The target is a putative multidrug ABC transporter ATP-binding protein from the Terrabacteria group, possibly one domain of it.

Target sequence: MAIVEARDLTKSFGEVQALRGLSLTVDEGEILGVLGPNGAGKTTTINILTTLMRPDEGTVRVADVDVLADPAAVRPLIGLTGQFAALDANLTARENLVLFGRLFKLGKSAAAARADELLADFGLTEAADRRTATFSGGMRRRLDLAASMIGNPRVLFLDEPTTGLDPRSRTMLWEVVRRLRDEGITVFLTTQYLEEADQLADRIIVIDHGTASPKAPPPNSRS

Starting nanobody, numbered sequentially along the chain: QVQLVESGGGSVQAGGSLRLSCAASGSVYSILAAGWFRQAPGKEREGVAALNDYGGYIYYADSVKGRFTVSLDNAKNTVYLQMNSLKPEDTALYYCAAVLLLPLEGGPLRIFAYWGQGTQVTVSA

The two are predicted to dock like this:
Amino acid sequence: MAIVEARDLTKSFGEVQALRGLSLTVDEGEILGVLGPNGAGKTTTINILTTLMRPDEGTVRVADVDVLADPAAVRPLIGLTGQFAALDANLTARENLVLFGRLFKLGKSAAAARADELLADFGLTEAADRRTATFSGGMRRRLDLAASMIGNPRVLFLDEPTTGLDPRSRTMLWEVVRRLRDEGITVFLTTQYLEEADQLADRIIVIDHGTASPKAPPPNSRS
Amino acid sequence: QVQLVESGGGSVQAGGSLRLSCAASGSVYSILAAGWFRQAPGKEREGVAALNDYGGYIYYADSVKGRFTVSLDNAKNTVYLQMNSLKPEDTALYYCAAVLLLPLEGGPLRIFAYWGQGTQVTVSA
Repeated sequence: MAIVEARDLTKSFGEVQALRGLSLTVDEGEILGVLGPNGAGKTTTINILTTLMRPDEGTVRVADVDVLADPAAVRPLIGLTGQFAALDANLTARENLVLFGRLFKLGKSAAAARADELLADFGLTEAADRRTATFSGGMRRRLDLAASMIGNPRVLFLDEPTTGLDPRSRTMLWEVVRRLRDEGITVFLTTQYLEEADQLADRIIVIDHGTASPKAPPPNSRS
Repeated sequence: QVQLVESGGGSVQAGGSLRLSCAASGSVYSILAAGWFRQAPGKEREGVAALNDYGGYIYYADSVKGRFTVSLDNAKNTVYLQMNSLKPEDTALYYCAAVLLLPLEGGPLRIFAYWGQGTQVTVSA
């Protein structure tokens, strides 16, 4: 059953038509990969689906909520990397996650427990008490993703999640995303890289010039 | 170029009030979240107050509850910390941090985090 439905989305910025009637769905518990070049409409789509921007036309439902009618109701159901990206480089990873847990109105002990759980899930337990200023780019990316999971969202939106990462850090982040999917989290992922889509997505759509195609060649069926 | 510029620090006697401001300069679509942090000499940095406008949450450290108020004016791209009933223990360098939604070339929005340089607050007994 579709947990994300977008129909006929349009969006223009002056003379630029960023979305020209974009439609897509995401089924519950899948990783949807949205593949396309820079400027194809990927970030604009995430902005709309996560309530950061209104479309000019079209409809959006996320987790059975009409996003345009009630954006406040959808926000606790979704995770967006960067939405809590005020990571203080002088705080430890644990301290950052506890702060974000308190921002979700968790009590002191619940916030600490949630932080420990996320540190373990994201492979940061050994670094939990180091200041984030000392983190590699890959570690910082995983901590940002962990922060987006504080509220235990049903849908996680990832905008080009491994851009700029070395191959090992990229593989580690992919393993985390797969684990989240295996635990029932639905993932909407954008990328310009076919390998990232192939390694992560259960289903791929191609976006180009603000519209979507529902398929790419399956990686295992080429001859 | 986007910067966070803090102001409003200074010296005040115990029981007094100060209002800190943190203005985001440059092309900013909105502030999604912001917080105030402080560091006293010889102590670790601690979070003082934060708000998350996206989710509608506000946080205060126990030591400042009822005395400090954080607020956001998105029309001015400015975050405030109203500090009342100040105590000598509030003496510290106060830092602003904010999560900003910035327009990119081509029109989509991207989230960025910024930190200010800090503003000194000194409370005399």

All structures and outcomes here are computed predictions, and none has been measured.

Q: What do A33I in CDR1 and V99T in CDR3 do together?

A: The design is predicted to bind far more weakly, and the start remains the running best. Binder Ala33 has no stable contact, and Val99 only grazes target Gly82, Gln83 and Phe84. The edited nanobody has no reliable modelled placement, so contacts cannot explain the drop.

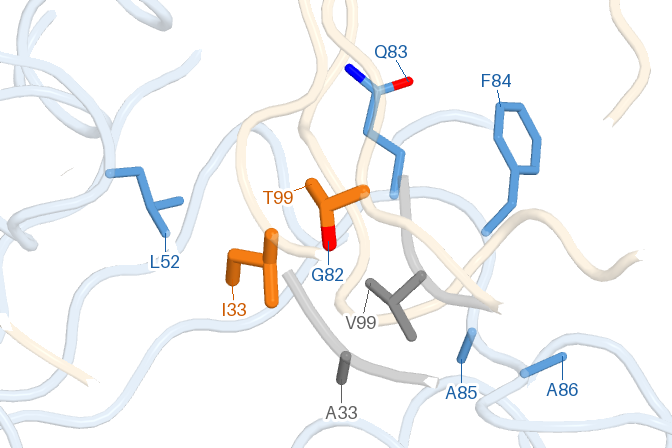
A33I and V99T near target Gly82, Gln83 and Phe84, with old side chains gray, new ones orange and target residues blue. These views use one predicted model apiece and draw its polar contacts as dashes; some don't hold up in repeat predictions, and the text doesn't count them.

Q: What happens when A33I is paired with I58T in CDR2?

A: Predicted binding is tighter, and both edits join the running best. The larger Ile33 reaches target Phe100, while position 58 stays unengaged. Binder Tyr54 loses its packing with target Gln83, and binder Tyr57 with target Phe104. The new hydrophobic contact may outweigh these losses, but neither edit is tested alone.

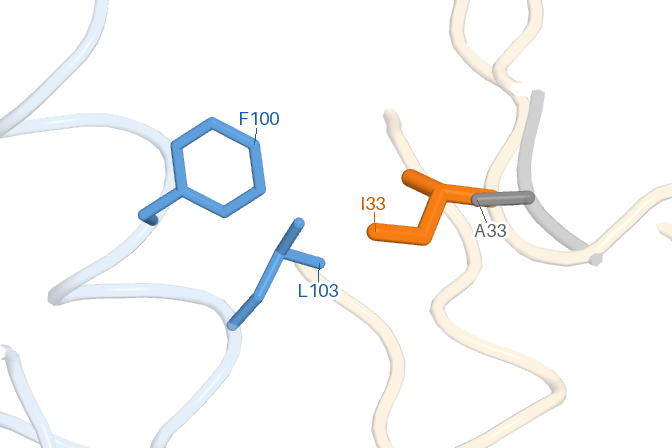
A33I beside target Phe100 and Leu103.

Q: How does G55M in CDR2 fare?

A: It is predicted to bind more tightly and is carried forward. Glycine makes no lasting contact, whereas methionine lies against target Arg75, Pro76 and Phe104. Its long, flexible side chain probably covers nonpolar surface that was left open.

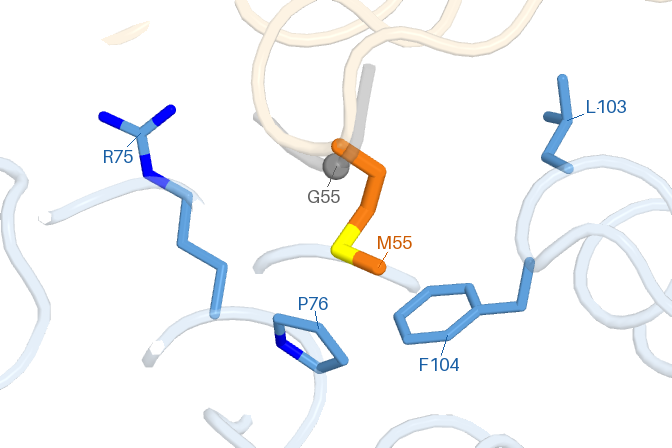
G55M with target Arg75, Pro76, Leu103 and Phe104.

Q: What follows from L101I and G106F, both in CDR3?

A: The pair is predicted to bind more weakly and is dropped. Binder Leu101 rests on target Leu52, which isoleucine only brushes, although binder Leu109 now packs there. Phe106, like the glycine before it, scarcely meets target Phe13. Isoleucine's earlier branching may fit less well, but either edit could be responsible.

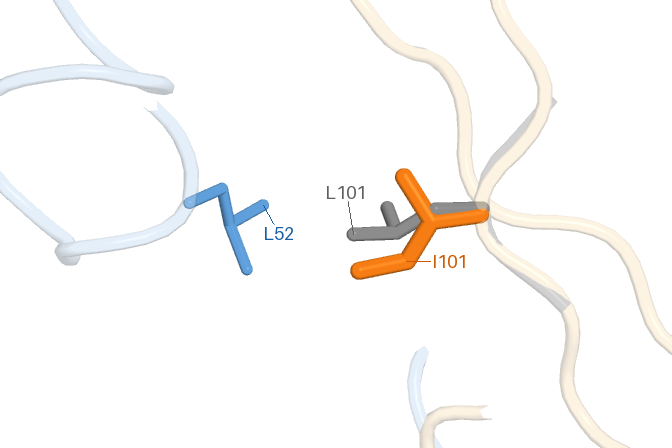
L101I next to target Leu52.

Q: What is the effect of Y57L in CDR2?

A: Predicted binding is about the same, and the running best keeps tyrosine. Both side chains pack on target Phe104 and Lys105, suggesting that nonpolar bulk serves here without a ring. Elsewhere, binder Ile33 gains a contact with target Gln83, and binder Asn52 loses its packing with target Leu103.

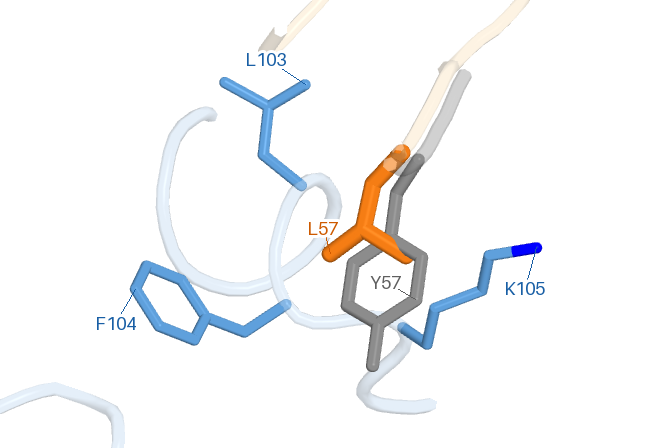
Y57L alongside target Leu103, Phe104 and Lys105.

Q: And P108N in CDR3?

A: This design is predicted to bind more weakly, so proline stays. Asparagine keeps proline's contact with target Thr43 and adds a hydrogen bond to Thr44, but binder Arg110 stops packing on Thr43. Proline's rigidity may be worth more to this loop than the extra bond.

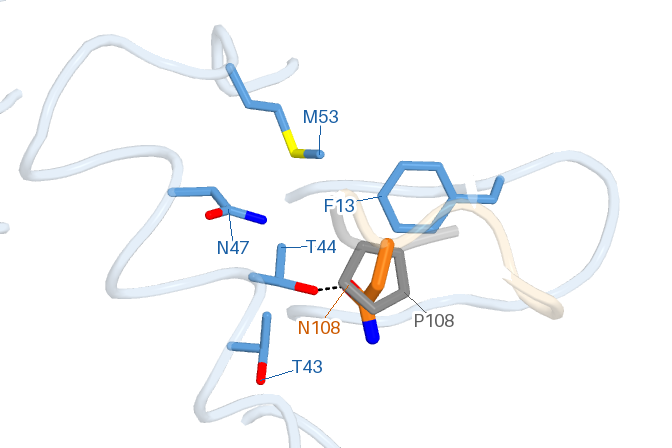
P108N near target Thr43 and Thr44.

Q: What comes of L32S in CDR1 with G107N in CDR3?

A: Binding is predicted to be far weaker, and neither edit is kept. Ser32 still meets target Leu52, though with less nonpolar surface than leucine offers. Gly107 lightly touches target Phe13 and Met53, whereas asparagine skims Asn38. The nanobody shifts, and its Ile111 gains contact with target Leu52. Either edit could drive that movement.

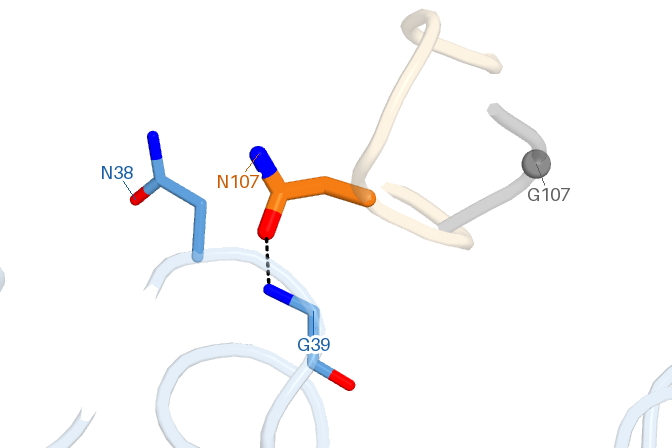
G107N near target Asn38 and Gly39, with the old binder laid onto the new pose.

Q: What does Y54F in CDR2 change?

A: Predicted binding is essentially unchanged, and tyrosine is retained. Removing the hydroxyl removes a hydrogen bond to the backbone of target Thr50. The ring still packs on target Leu52 and Arg75, and the binder's backbone still bonds to Arg75. Those contacts appear to matter more than the hydroxyl.

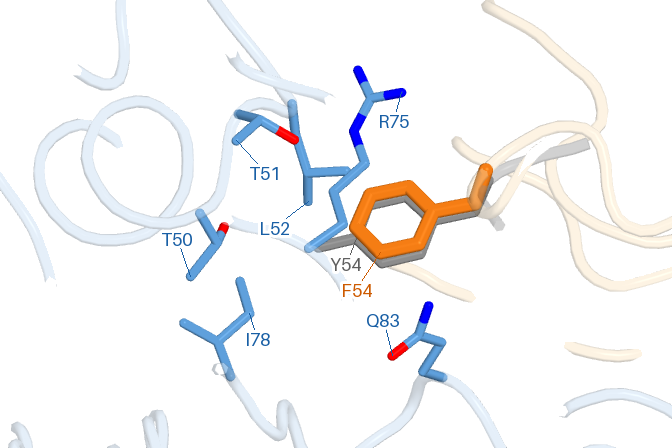
Y54F among target Thr50, Leu52 and Arg75.

Q: How do Y57F in CDR2 and L109I in CDR3 perform?

A: Together they are predicted to bind more weakly, and the running best stands. Phe57 keeps target Lys105 but trades Phe104 for Arg102 and Leu103. Ile109 preserves leucine's backbone hydrogen bond to target Asn47 and its packing on Met53, and adds packing on Asn47 and Leu52. Binder Arg110 loses its packing on target Thr43. These mixed changes do not clearly explain the decline.

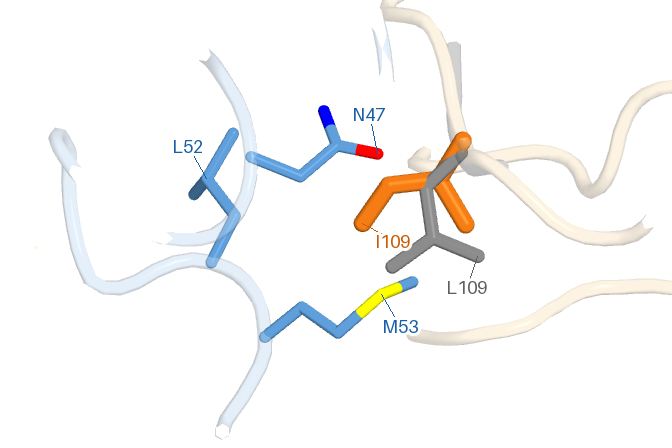
L109I with target Asn47, Leu52 and Met53.

Q: What about Y29I in CDR1 with I111A in CDR3?

A: The design is predicted to bind about as tightly as the running best and does not replace it. Position 29 gives up a faint contact with target Leu52. Shrinking Ile111 loses target Leu80 and Gly82 but keeps Gln83. Binder Arg110 again loses its packing on target Thr43, while binder Tyr54 gains target Phe84, which may partly compensate.

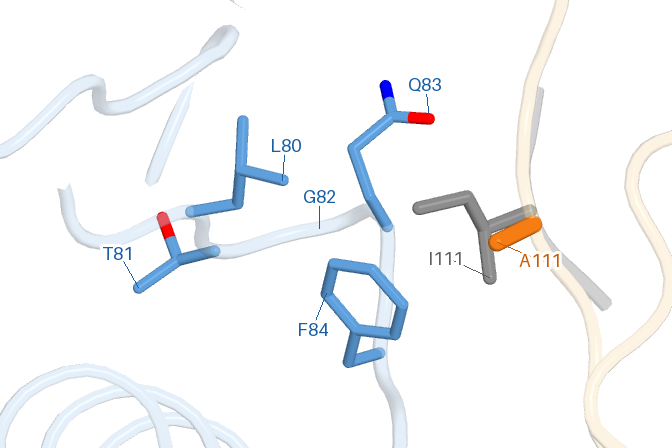
I111A facing target Leu80, Gly82 and Gln83.

Q: What does G107I in CDR3 do?

A: Weaker binding is predicted, so glycine remains. Isoleucine only brushes target Phe13 and Thr44, much as glycine brushes Phe13 and Met53. With the earlier asparagine round, this suggests that the loop prefers glycine's small size or backbone freedom.

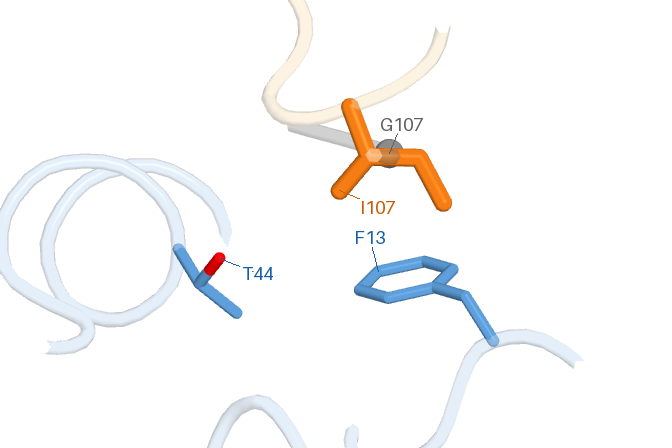
G107I near target Phe13 and Thr44.

Q: How does Y29L in CDR1 turn out?

A: It is predicted to bind more weakly and is set aside. Leucine loses tyrosine's light touch on target Leu52, but so did isoleucine in a round with no net change. This time binder Arg110 loses its hydrogen bond to target Thr43 as well as its packing, so the cost may be indirect.

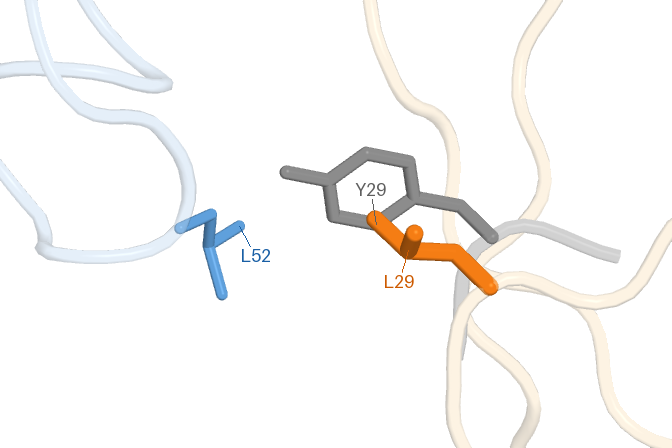
Y29L near target Leu52.

Q: What results from V99I and L109Q, both in CDR3?

A: The pair is predicted to bind far more weakly and is discarded. In the running best, binder Val99 packs on target Gln83 and Leu87; isoleucine merely skirts Gly82, Phe84 and Leu87. Polar Gln109 loses the backbone bond to target Asn47 and the packing on Met53, only grazing Thr43 and Asn47. Binder Arg110 lets go of target Thr43, though binder Tyr57 gains target Arg102. Several CDR3 anchors loosen at once, which probably explains the large drop.

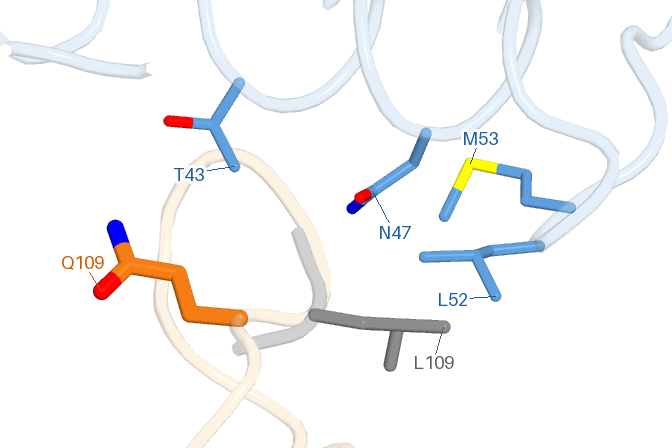
L109Q with target Thr43, Asn47 and Met53.

Q: What happens with L101H and I111L in CDR3?

A: Predicted binding weakens, and the running best is unchanged. His101 keeps leucine's contact with target Leu52 and adds a hydrogen bond to Asn47. Leu111 keeps target Gln83 but loses Leu80 and Gly82. Ala111 lost the same contacts in a level round, so the cost might lie in burying a polar histidine, though the edits are not separated.

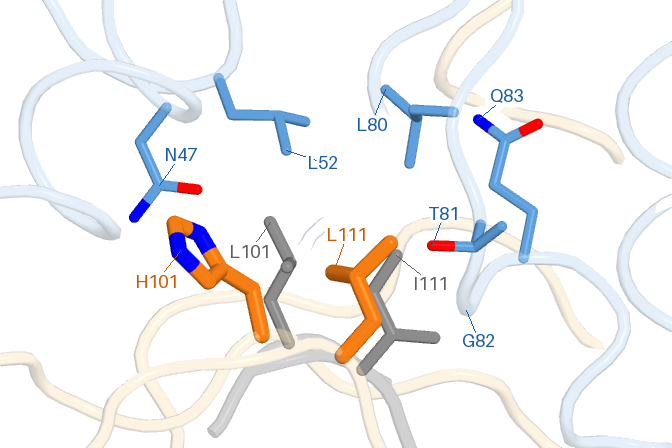
L101H and I111L with target Asn47, Leu52, Leu80 and Gln83.

Q: What do N52S in CDR2 and V99T in CDR3 do together?

A: They are predicted to bind more tightly, and both are kept. Ser52 still packs on target Leu103 but loses asparagine's hydrogen bond to its backbone. Thr99 stays against target Gln83, trades Leu87 for Ala86 and forms a hydrogen bond to the Gln83 backbone. Binder Ile33 also gains contact with target Gln83. Threonine offers valine's shape plus a hydroxyl, which plausibly suits this loop, but serine may share the credit.

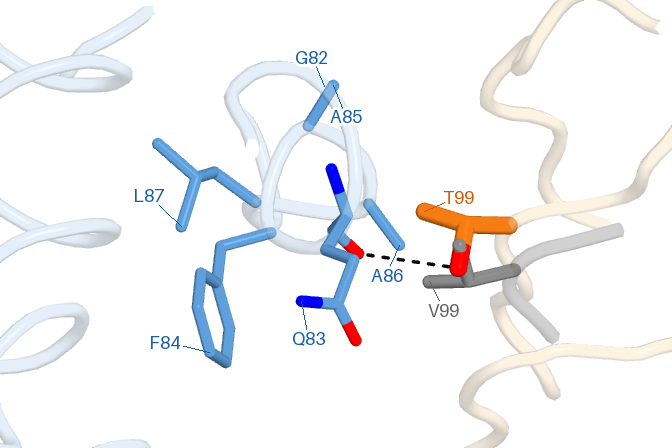
V99T beside target Gln83, Ala86 and Leu87.

The best design overall carries A33I, N52S, G55M, I58T and V99T. It has a confidently modelled interface and is predicted to bind far more tightly than the start. It includes both edits from the first round, so their effect seems to depend on the residues around them.

Final sequence: QVQLVESGGGSVQAGGSLRLSCAASGSVYSILIAGWFRQAPGKEREGVAALSDYMGYTYYADSVKGRFTVSLDNAKNTVYLQMNSLKPEDTALYYCAATLLLPLEGGPLRIFAYWGQGTQVTVSA

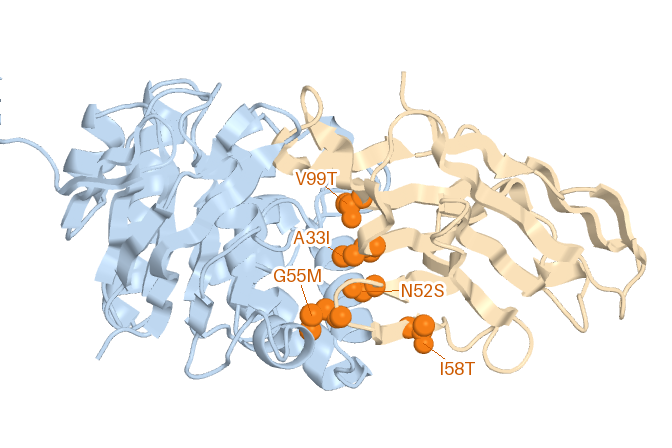
The final complex, with the target pale blue, the binder pale orange and side chains that differ from the start as orange spheres.

Q: What does this target want from a binder?

A: The predictions favor nonpolar bulk in CDR2: methionine at 55 against target Arg75, Pro76 and Phe104, an aromatic ring at 54 against target Leu52 and Arg75, and tyrosine or leucine at 57 against target Phe104 and Lys105. Binder Ile33 and Thr99 suit the target loop around Gln83, at least alongside Ser52, Met55 and Thr58.

In CDR3, they favor keeping Leu101 on target Leu52, Pro108 on target Thr43 and Leu109 on target Asn47 and Met53. Binder Arg110 supplies a hydrogen bond to target Thr43 and a salt bridge to target Asp159. They disfavor enlarging binder Gly107, loosening Arg110's hydrogen bond and, less certainly, putting polar residues in place of the binder's leucines at 32, 101 and 109. An added hydrogen bond alone does not ensure tighter predicted binding.